Reshaping a minibinder against a fungal peroxiredoxin

Our target was a thioredoxin-dependent peroxiredoxin from Agaricomycetes, one of a family of enzymes that reduce peroxides. Its sequence was: MARHPLIGQPAPPLSLPGADGETYTFTPGEKGVPVALFFYPKSGSFGCTKEACQFRDALAEKDLFKRTKVDIVGISSDAVDKQKEFVEKQKLTYPVLSDANGEARKAYHVGKGLFGLAETARVTFFVDSKGVVRDVLDTTVNYSAHVKFVTKWLDKLEAEDKKAAETPAAPAEGAAPATSAENAAAPEAPTA

We began with a helical minibinder of 64 residues: GERRKRRLYRRLRELLIDLGKWSPEVEHEIRFIFPRLWGPKIRRRVEKLIRRLERARAARRAAQ

Predicted starting complex, target first:
């Protein structure tokens, strides 16, 4: 269980060059949508490629990612040119930002990875739509854990929003006896 | 060059195994670094890491 100091705190603002040549200046959550910030050790490595592509695929294929409008942002210490090469080769569809001077790692308390051989550890921050860091995943063991982490938090936020929108007077109106019977259609795969 | 690089890789792997820090994920990342990013800066970092890991192993043995 990570005890990252930012959990429960506002996400720090960022101003970083992106792989597309633009400067991204923002405070996560300012657009009113959730944000997943994933720090990764090195553009082009096997694990970083798997992680980045899994986020790309989730944005394209998962209804939960589409309806929550979650922003995905990748961050590494690589220079912009190296990141551009990575983004183009892997056809990534979200901003990838260069933290070459280390300001984002400092603000987000992200240490060195791979026993100090990498400037940036593999760490994913989940920021809710109000700009609060809800949780942090810091692990290199399972590259797929980071997309699953974000998926679970998106589910949790959606459930929280649904509960907050309900009035106390009508909790049972959500029962769906007839709709359940109509959903007996074939078990089609939900992935694209 | 190449002999020294191979020796440093083997030593690093040995120490990480001894300290219980070697995994398939760690292996994949280190195998990316050695053939693709090798240079004086990375070599110095690997040498520093090896010295640190040697000290950690020695400290573990002394605490037993």
């Amino acid at each position: 269980m990570a005890r990252h100091p930012l959990i429960g705190q506002p996400a720090p603002p960022l101003s970083l060059p992106g792989a597309d040549g633009e400067t991204y200046t923002f405070t996560p959550g300012e657009k009113g949508v959730p944000v997943a910030l994933f720090f990764y050790p090195k553009s082009g490595s096997f694990g970083c490629t798997k992680e980045a592509c899994q986020f790309r695929d989730a944005l394209a294929e998962k209804d939960l990612f589409k309806r929550t409008k979650v922003d995905i942002v990748g961050i590494s210490s690589d220079a912009v040119d190296k990141q551009k090469e990575f983004v183009e080769k892997q056809k990534l569809t979200y901003p990838v930002l260069s933290d070459a001077n280390g300001e984002a790692r400092k603000a987000y308390h992200v240490g060195k990875g791979l026993f100090g051989l990498a400037e940036t550890a593999r760490v994913t921050f989940f920021v809710d739509s109000k700009g609060v860091v809800r949780d942090v995943l810091d692990t290199t063991v399972n590259y797929s854990a980071h997309v699953k982490f974000v998926t679970k938090w998106l589910d949790k936020l959606e459930a929280e929003d649904k509960k907050a929108a309900e009035t106390p007077a009508a909790p049972a109106e959500g029962a769906a006896p007839a709709t359940s019977a109509e959903n007996a259609a074939a078990p089609e795969a939900p992935t694209a | 060059g190449e002999r020294r690089k191979r020796r440093l890789y083997r030593r690093l792997r040995e120490l990480l195994i001894d300290l219980g820090k070697w995994s398939p994920e760690v292996e994949h990342e280190i195998r990316f670094i050695f053939p693709r990013l090798w240079g004086p800066k990375i070599r110095r970092r690997v040498e520093k890491l090896i010295r640190r890991l040697e000290r950690a192993r020695a400290a573990r043995r002394a605490a037993q």

The site on the target consisted mostly of loops. One stretch ran from Lys42 through Ser45 into a helix at Phe46 and Gly47. Another offered the hydrophobic Leu114, Phe115 and Leu117, followed by the charged Glu119 and Arg122, with Val141 and Tyr143 nearby. Every structure and every effect on binding here came from computation, and none from experiment.

Each round started from the best design so far. The first made R45V in the binder's third helix, where Arg45 formed a salt bridge with target Glu119 and a hydrogen bond to the backbone of target Leu117. Predicted affinity was severely compromised. The variant could not be placed reliably on the target, probably because valine had neither the charge nor the reach for those bonds. Arg45 stayed.

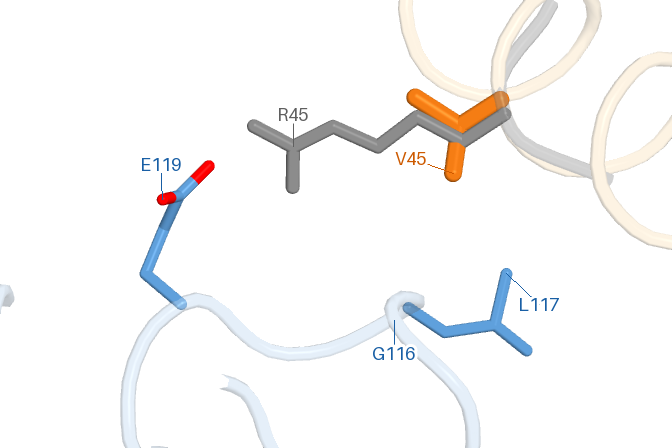
R45V laid onto the earlier pose, with the old side chain gray, the new one orange, and target Gly116, Leu117 and Glu119 blue. Dashes in these pictures mark polar contacts in a single prediction; the text follows the consensus of the predictions, so the two can differ.

Round two made E29R in the second helix. Binder Glu29 had hydrogen-bonded to the target's Ser45 and Gly47 backbone, rested against Leu114 and paired with Arg122. The substitution greatly weakened predicted binding and was dropped. No dependable pose emerged, and a long positive side chain was presumably unwelcome beside the target's arginine.

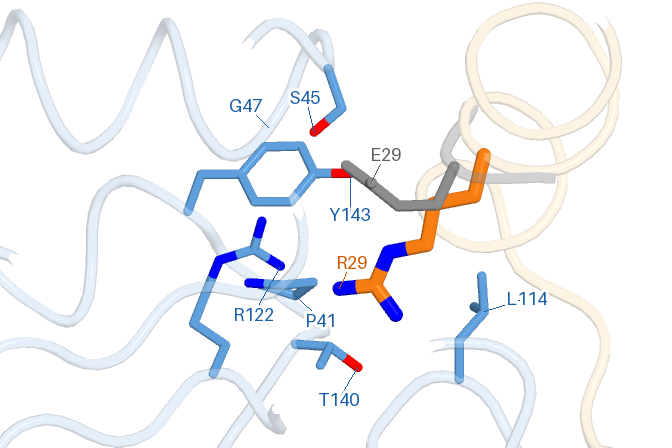
E29R laid onto the earlier pose, near target Ser45, Gly47, Leu114 and Arg122.

Round three combined R36E in the second helix with G39N in the following loop, neither old residue having had a steady partner on the target. In the prediction, the pair seemed to help binding, and both were carried forward. Glu36 formed a salt bridge with target Lys42, which binder Leu37 no longer touched, while Asn39 made no lasting contact. The charge pair was the likelier explanation, though this round alone could not separate the substitutions.

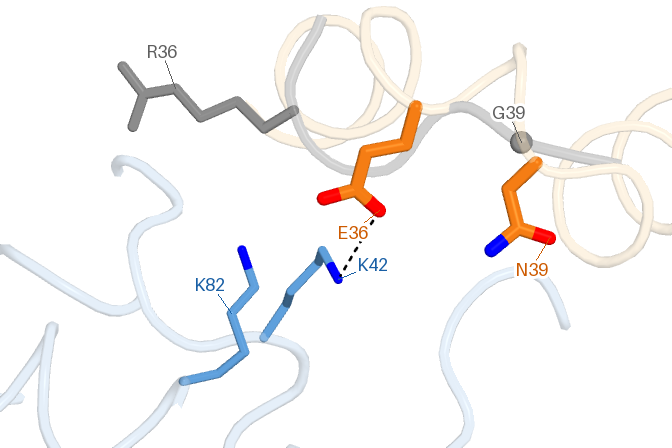
R36E and G39N, with the old binder laid onto the new pose, and target Lys42 and Lys82.

Round four took us to the first helix with L16V, where Leu16 lay against target Phe115. The binder bearing it was expected to stick far worse than the best design so far. No trustworthy complex was found, perhaps because valine was too short to support the aromatic ring, and leucine remained.

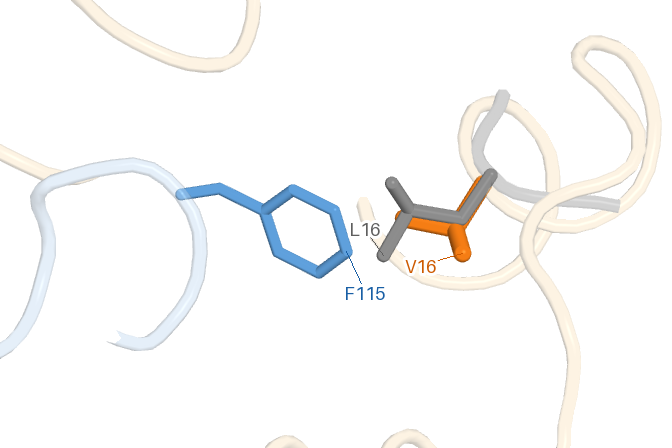
L16V laid onto the earlier pose, beside target Phe115.

Round five made E29D, shortening the acid that met the target's Ser45, Gly47, Leu114 and Arg122. Against the best design so far, its computed binding was judged worse, so glutamate stayed. Asp29 retained the Leu114 contact and the Arg122 salt bridge but lost the hydrogen bonds. The shorter side chain probably fitted this cluster of partners less comfortably.

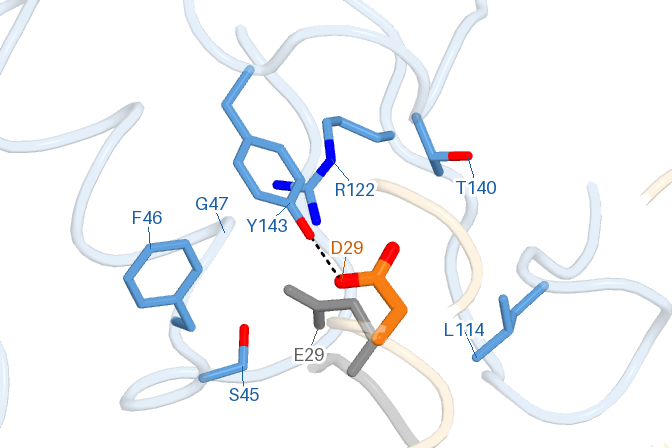
E29D among target Ser45, Gly47, Leu114 and Arg122.

Round six made L16E, replacing the leucine against target Phe115 with an acid. Modelled affinity fell sharply, and the variant was set aside. It had no reliable pose, likely reflecting the cost of burying a charge against a hydrophobic ring.

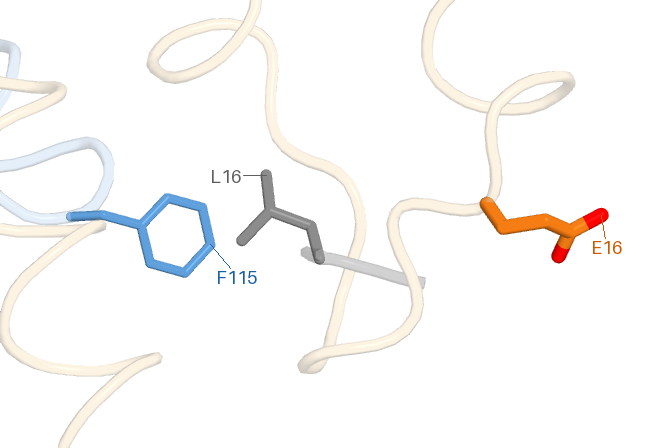
L16E laid onto the earlier pose, next to target Phe115.

Round seven made F32D in the second helix, where Phe32 covered the target's Lys42, Gly44 and Ser45. It had essentially no effect on predicted binding and was not adopted. Asp32 touched Ser45 and hydrogen-bonded to the backbone of target Phe46, but binder Glu29 lost its hydrogen bonds to Ser45 and Gly47. The gains and losses may have cancelled.

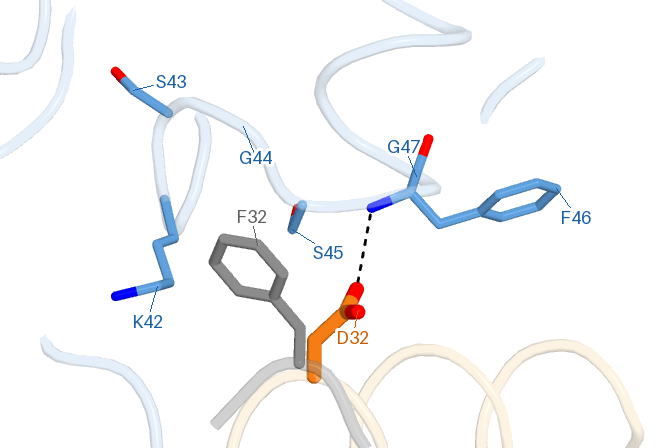
F32D beside the target stretch from Lys42 to Gly47.

Round eight paired L16I with F32V, changing the binder residues that lay on target Phe115 and on target Lys42, Gly44 and Ser45, respectively. Together they seemed to hurt modelled binding badly, and neither was kept. With no credible pose, the loss could not be apportioned, although the earlier sensitivity of position 16 made isoleucine's different branching a suspect.

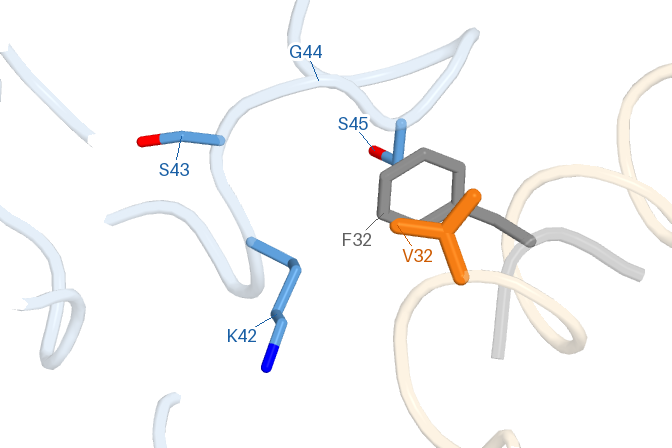
F32V with target Lys42, Ser43, Gly44 and Ser45.

Round nine made E36R, restoring the original arginine where Glu36 paired with target Lys42. This binder was predicted to stick less well than the best design so far. Arg36 put a positive charge near that lysine, suggesting repulsion. Because binder Asn39 was still present, the comparison isolated a benefit from Glu36, which stayed.

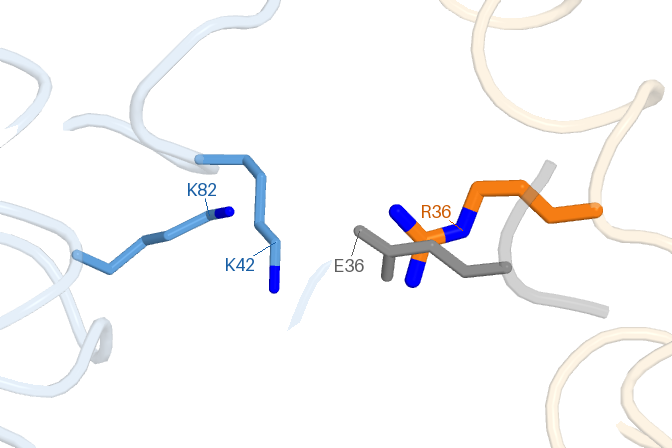
E36R with target Lys42 and Lys82.

Round ten combined I30N and E36L in the second helix. Ile30 had leaned on target Leu114, and Glu36 had bridged to target Lys42. The variant's computed binding was judged far worse, and it was discarded. It yielded no dependable structure. Making a hydrophobic contact polar and removing a charge pair could each have contributed.

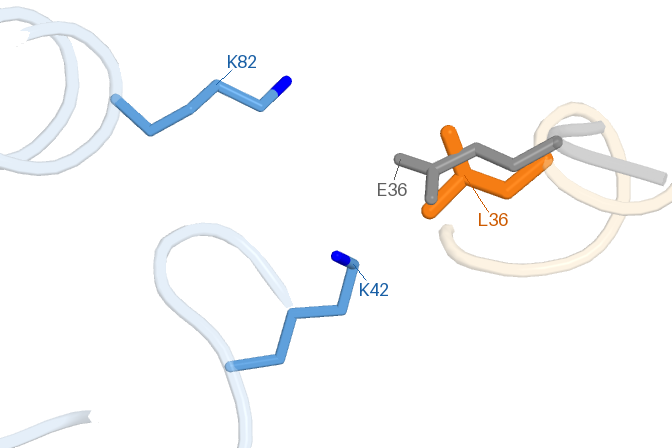
E36L laid onto the earlier pose, with target Lys42 and Lys82.

Round eleven made E29A, trimming to a methyl group the side chain that engaged target Ser45, Gly47, Leu114 and Arg122. Predicted affinity was heavily compromised, so Glu29 remained. The binder found no convincing placement, presumably because alanine could supply neither the salt bridge nor the hydrogen bonds.

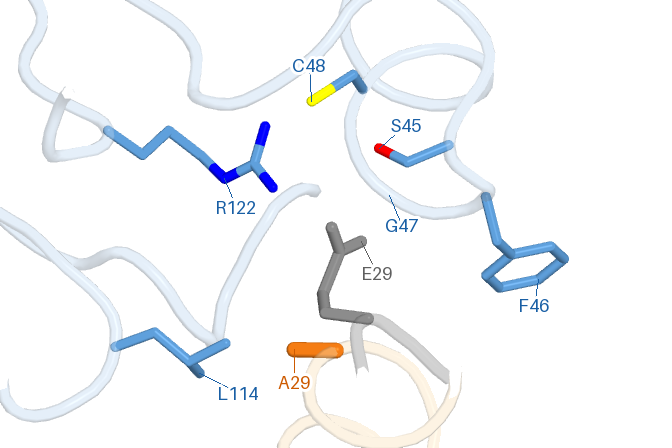
E29A near target Ser45, Gly47, Leu114 and Arg122.

Round twelve brought K21R, at a binder loop residue touching target Phe115, together with E36A, at the partner of target Lys42. The pair weakened predicted binding and was dropped. Arg21 still touched Phe115, whereas Ala36 had no steady contact. The missing salt bridge was the plausible cause, though an effect of K21R could not be excluded.

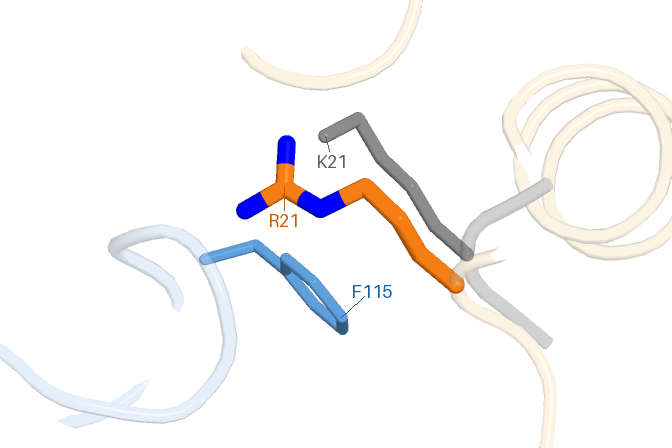
K21R beside target Phe115.

Round thirteen made L49V in the third helix, where Leu49 sat against target Phe115 and Leu117. It seemed to help computed binding and was carried forward. Val49 met target Gly116 and Leu117. Binder Leu12 and Ile30 now reached Leu117 too, and binder Val26 gained target Val141, while binder Glu25 left target Tyr143. The smaller side chain may have let the helices settle more snugly around the hydrophobic loop.

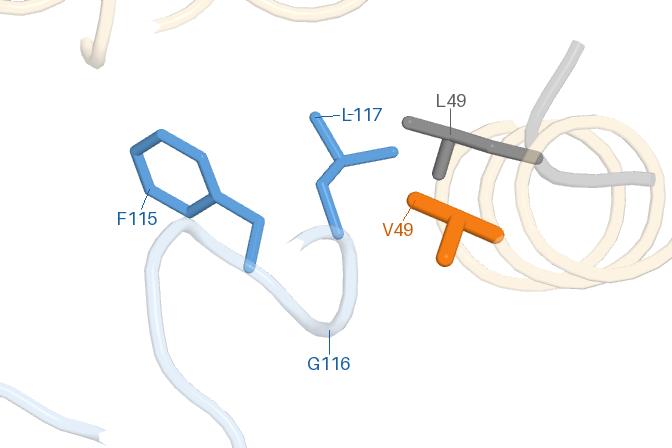
L49V with target Phe115, Gly116 and Leu117.

Round fourteen made L16A, again at the leucine resting on target Phe115. The resulting binder was expected to hold far more weakly than the best design so far, and was rejected. Ala16 still touched Phe115, binder Ile30 joined it, and binder Glu25 regained target Tyr143, adding a backbone hydrogen bond. However, binder Leu12 and Val26 lost target Leu117 and Val141, respectively. The rearrangement probably could not make up for leucine's missing bulk.

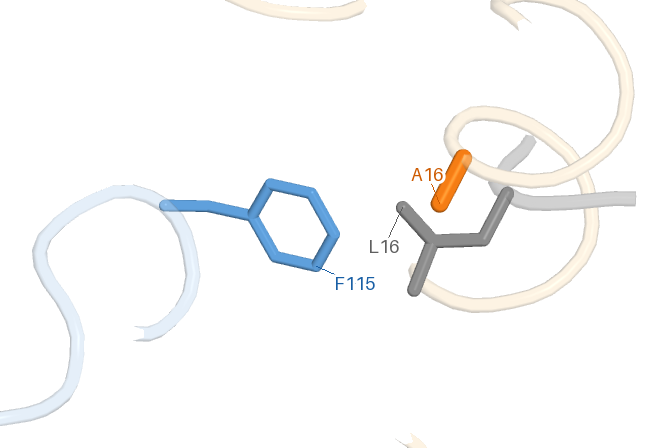
L16A next to target Phe115.

Round fifteen made E29Q, putting a neutral amide in place of the acid that met target Ser45, Gly47, Leu114 and Arg122. Its modelled binding was judged far worse, and glutamate was retained. Gln29 kept Leu114 and hydrogen-bonded to the backbone of target Thr140, but the original polar contacts vanished. Since the size hardly changed, the charge appeared to be crucial.

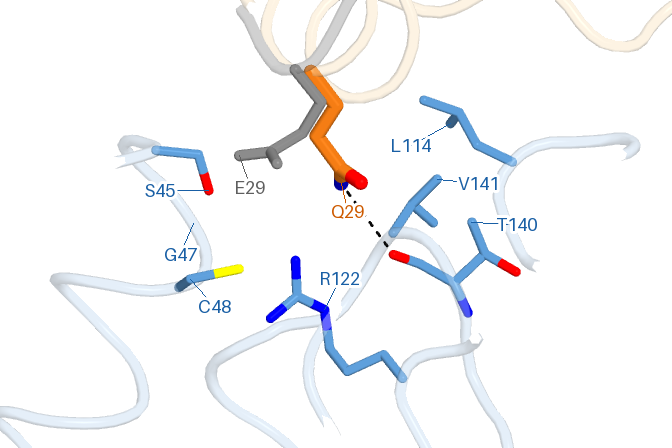
E29Q among target Ser45, Gly47, Leu114, Arg122 and Thr140.

Round sixteen combined R11K, at a first-helix position without steady target contact, with E29D, at the partner of target Ser45, Gly47, Leu114 and Arg122. Predicted affinity was reduced, and neither was kept. Lys11 also lacked a partner, and this time Asp29 preserved all of glutamate's contacts. Binder Val26 lost target Val141, while binder Arg45 recovered a hydrogen bond to the target's Leu117 backbone that had lapsed along the way. These contacts did not clearly explain the decline, although it echoed the earlier aspartate result.

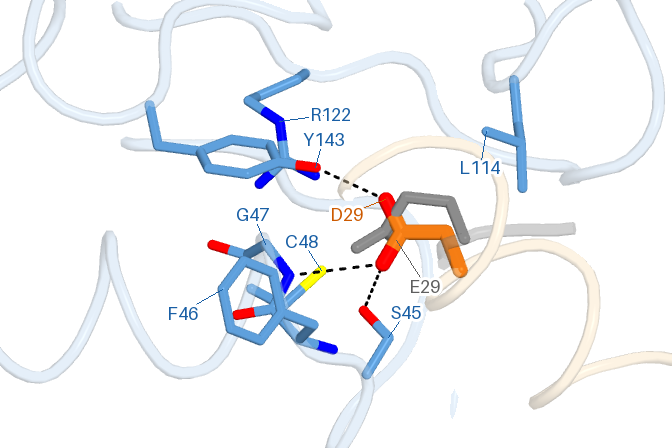
E29D with target Ser45, Gly47, Leu114 and Arg122.

Round seventeen made V46W in the third helix, where Val46 touched target Leu117. It greatly improved predicted binding and was kept. Trp46 lay against the same leucine, binder Ile33 gained contact with target Lys42, and binder Arg45 regained its hydrogen bond to the Leu117 backbone. The broad indole ring probably covered that leucine more fully.

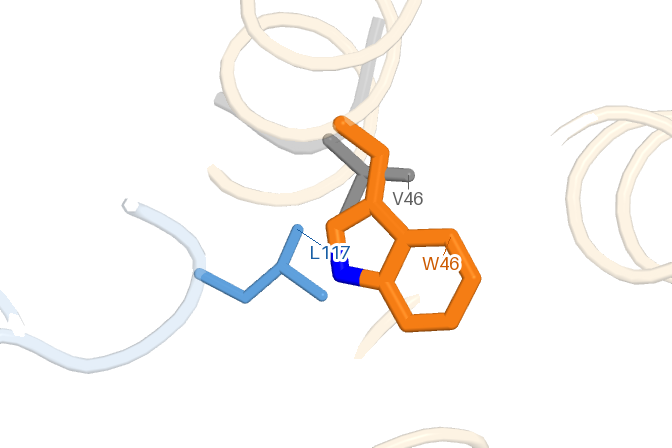
V46W beside target Leu117.

That variant was the best overall, carrying R36E, G39N, V46W and L49V, and it was predicted to bind far better than the starting design. Its sequence was: GERRKRRLYRRLRELLIDLGKWSPEVEHEIRFIFPELWNPKIRRRWEKVIRRLERARAARRAAQ

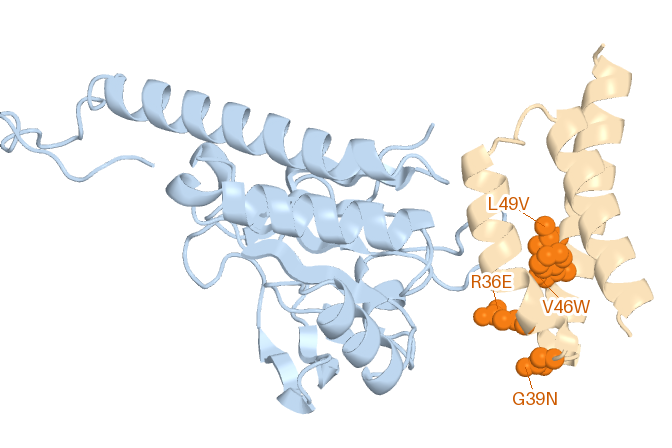
The final complex, with the target pale blue, the binder pale orange and the side chains that differed from the start as orange spheres.

So what did this target want from a binder? The predictions favored a hydrophobic cradle for its Leu114, Phe115 and Leu117, built from the binder's leucine at 16, a large tryptophan at 46 and a compact valine at 49. Binder Val26, Ile30 and Ile33 lined it too, though none was tested alone. Around it they favored complementary charges: binder Glu29 for target Arg122 and the hydrogen bonds from Ser45 and Gly47, binder Glu36 for target Lys42, and binder Arg45 for target Glu119. Binder position 32 accepted either phenylalanine or aspartate. The changes to avoid, by these predictions, were shrinking Leu16 or making it acidic, shortening Glu29 or altering its charge, placing a positive charge at 36, and trading Arg45 for a small hydrophobic residue.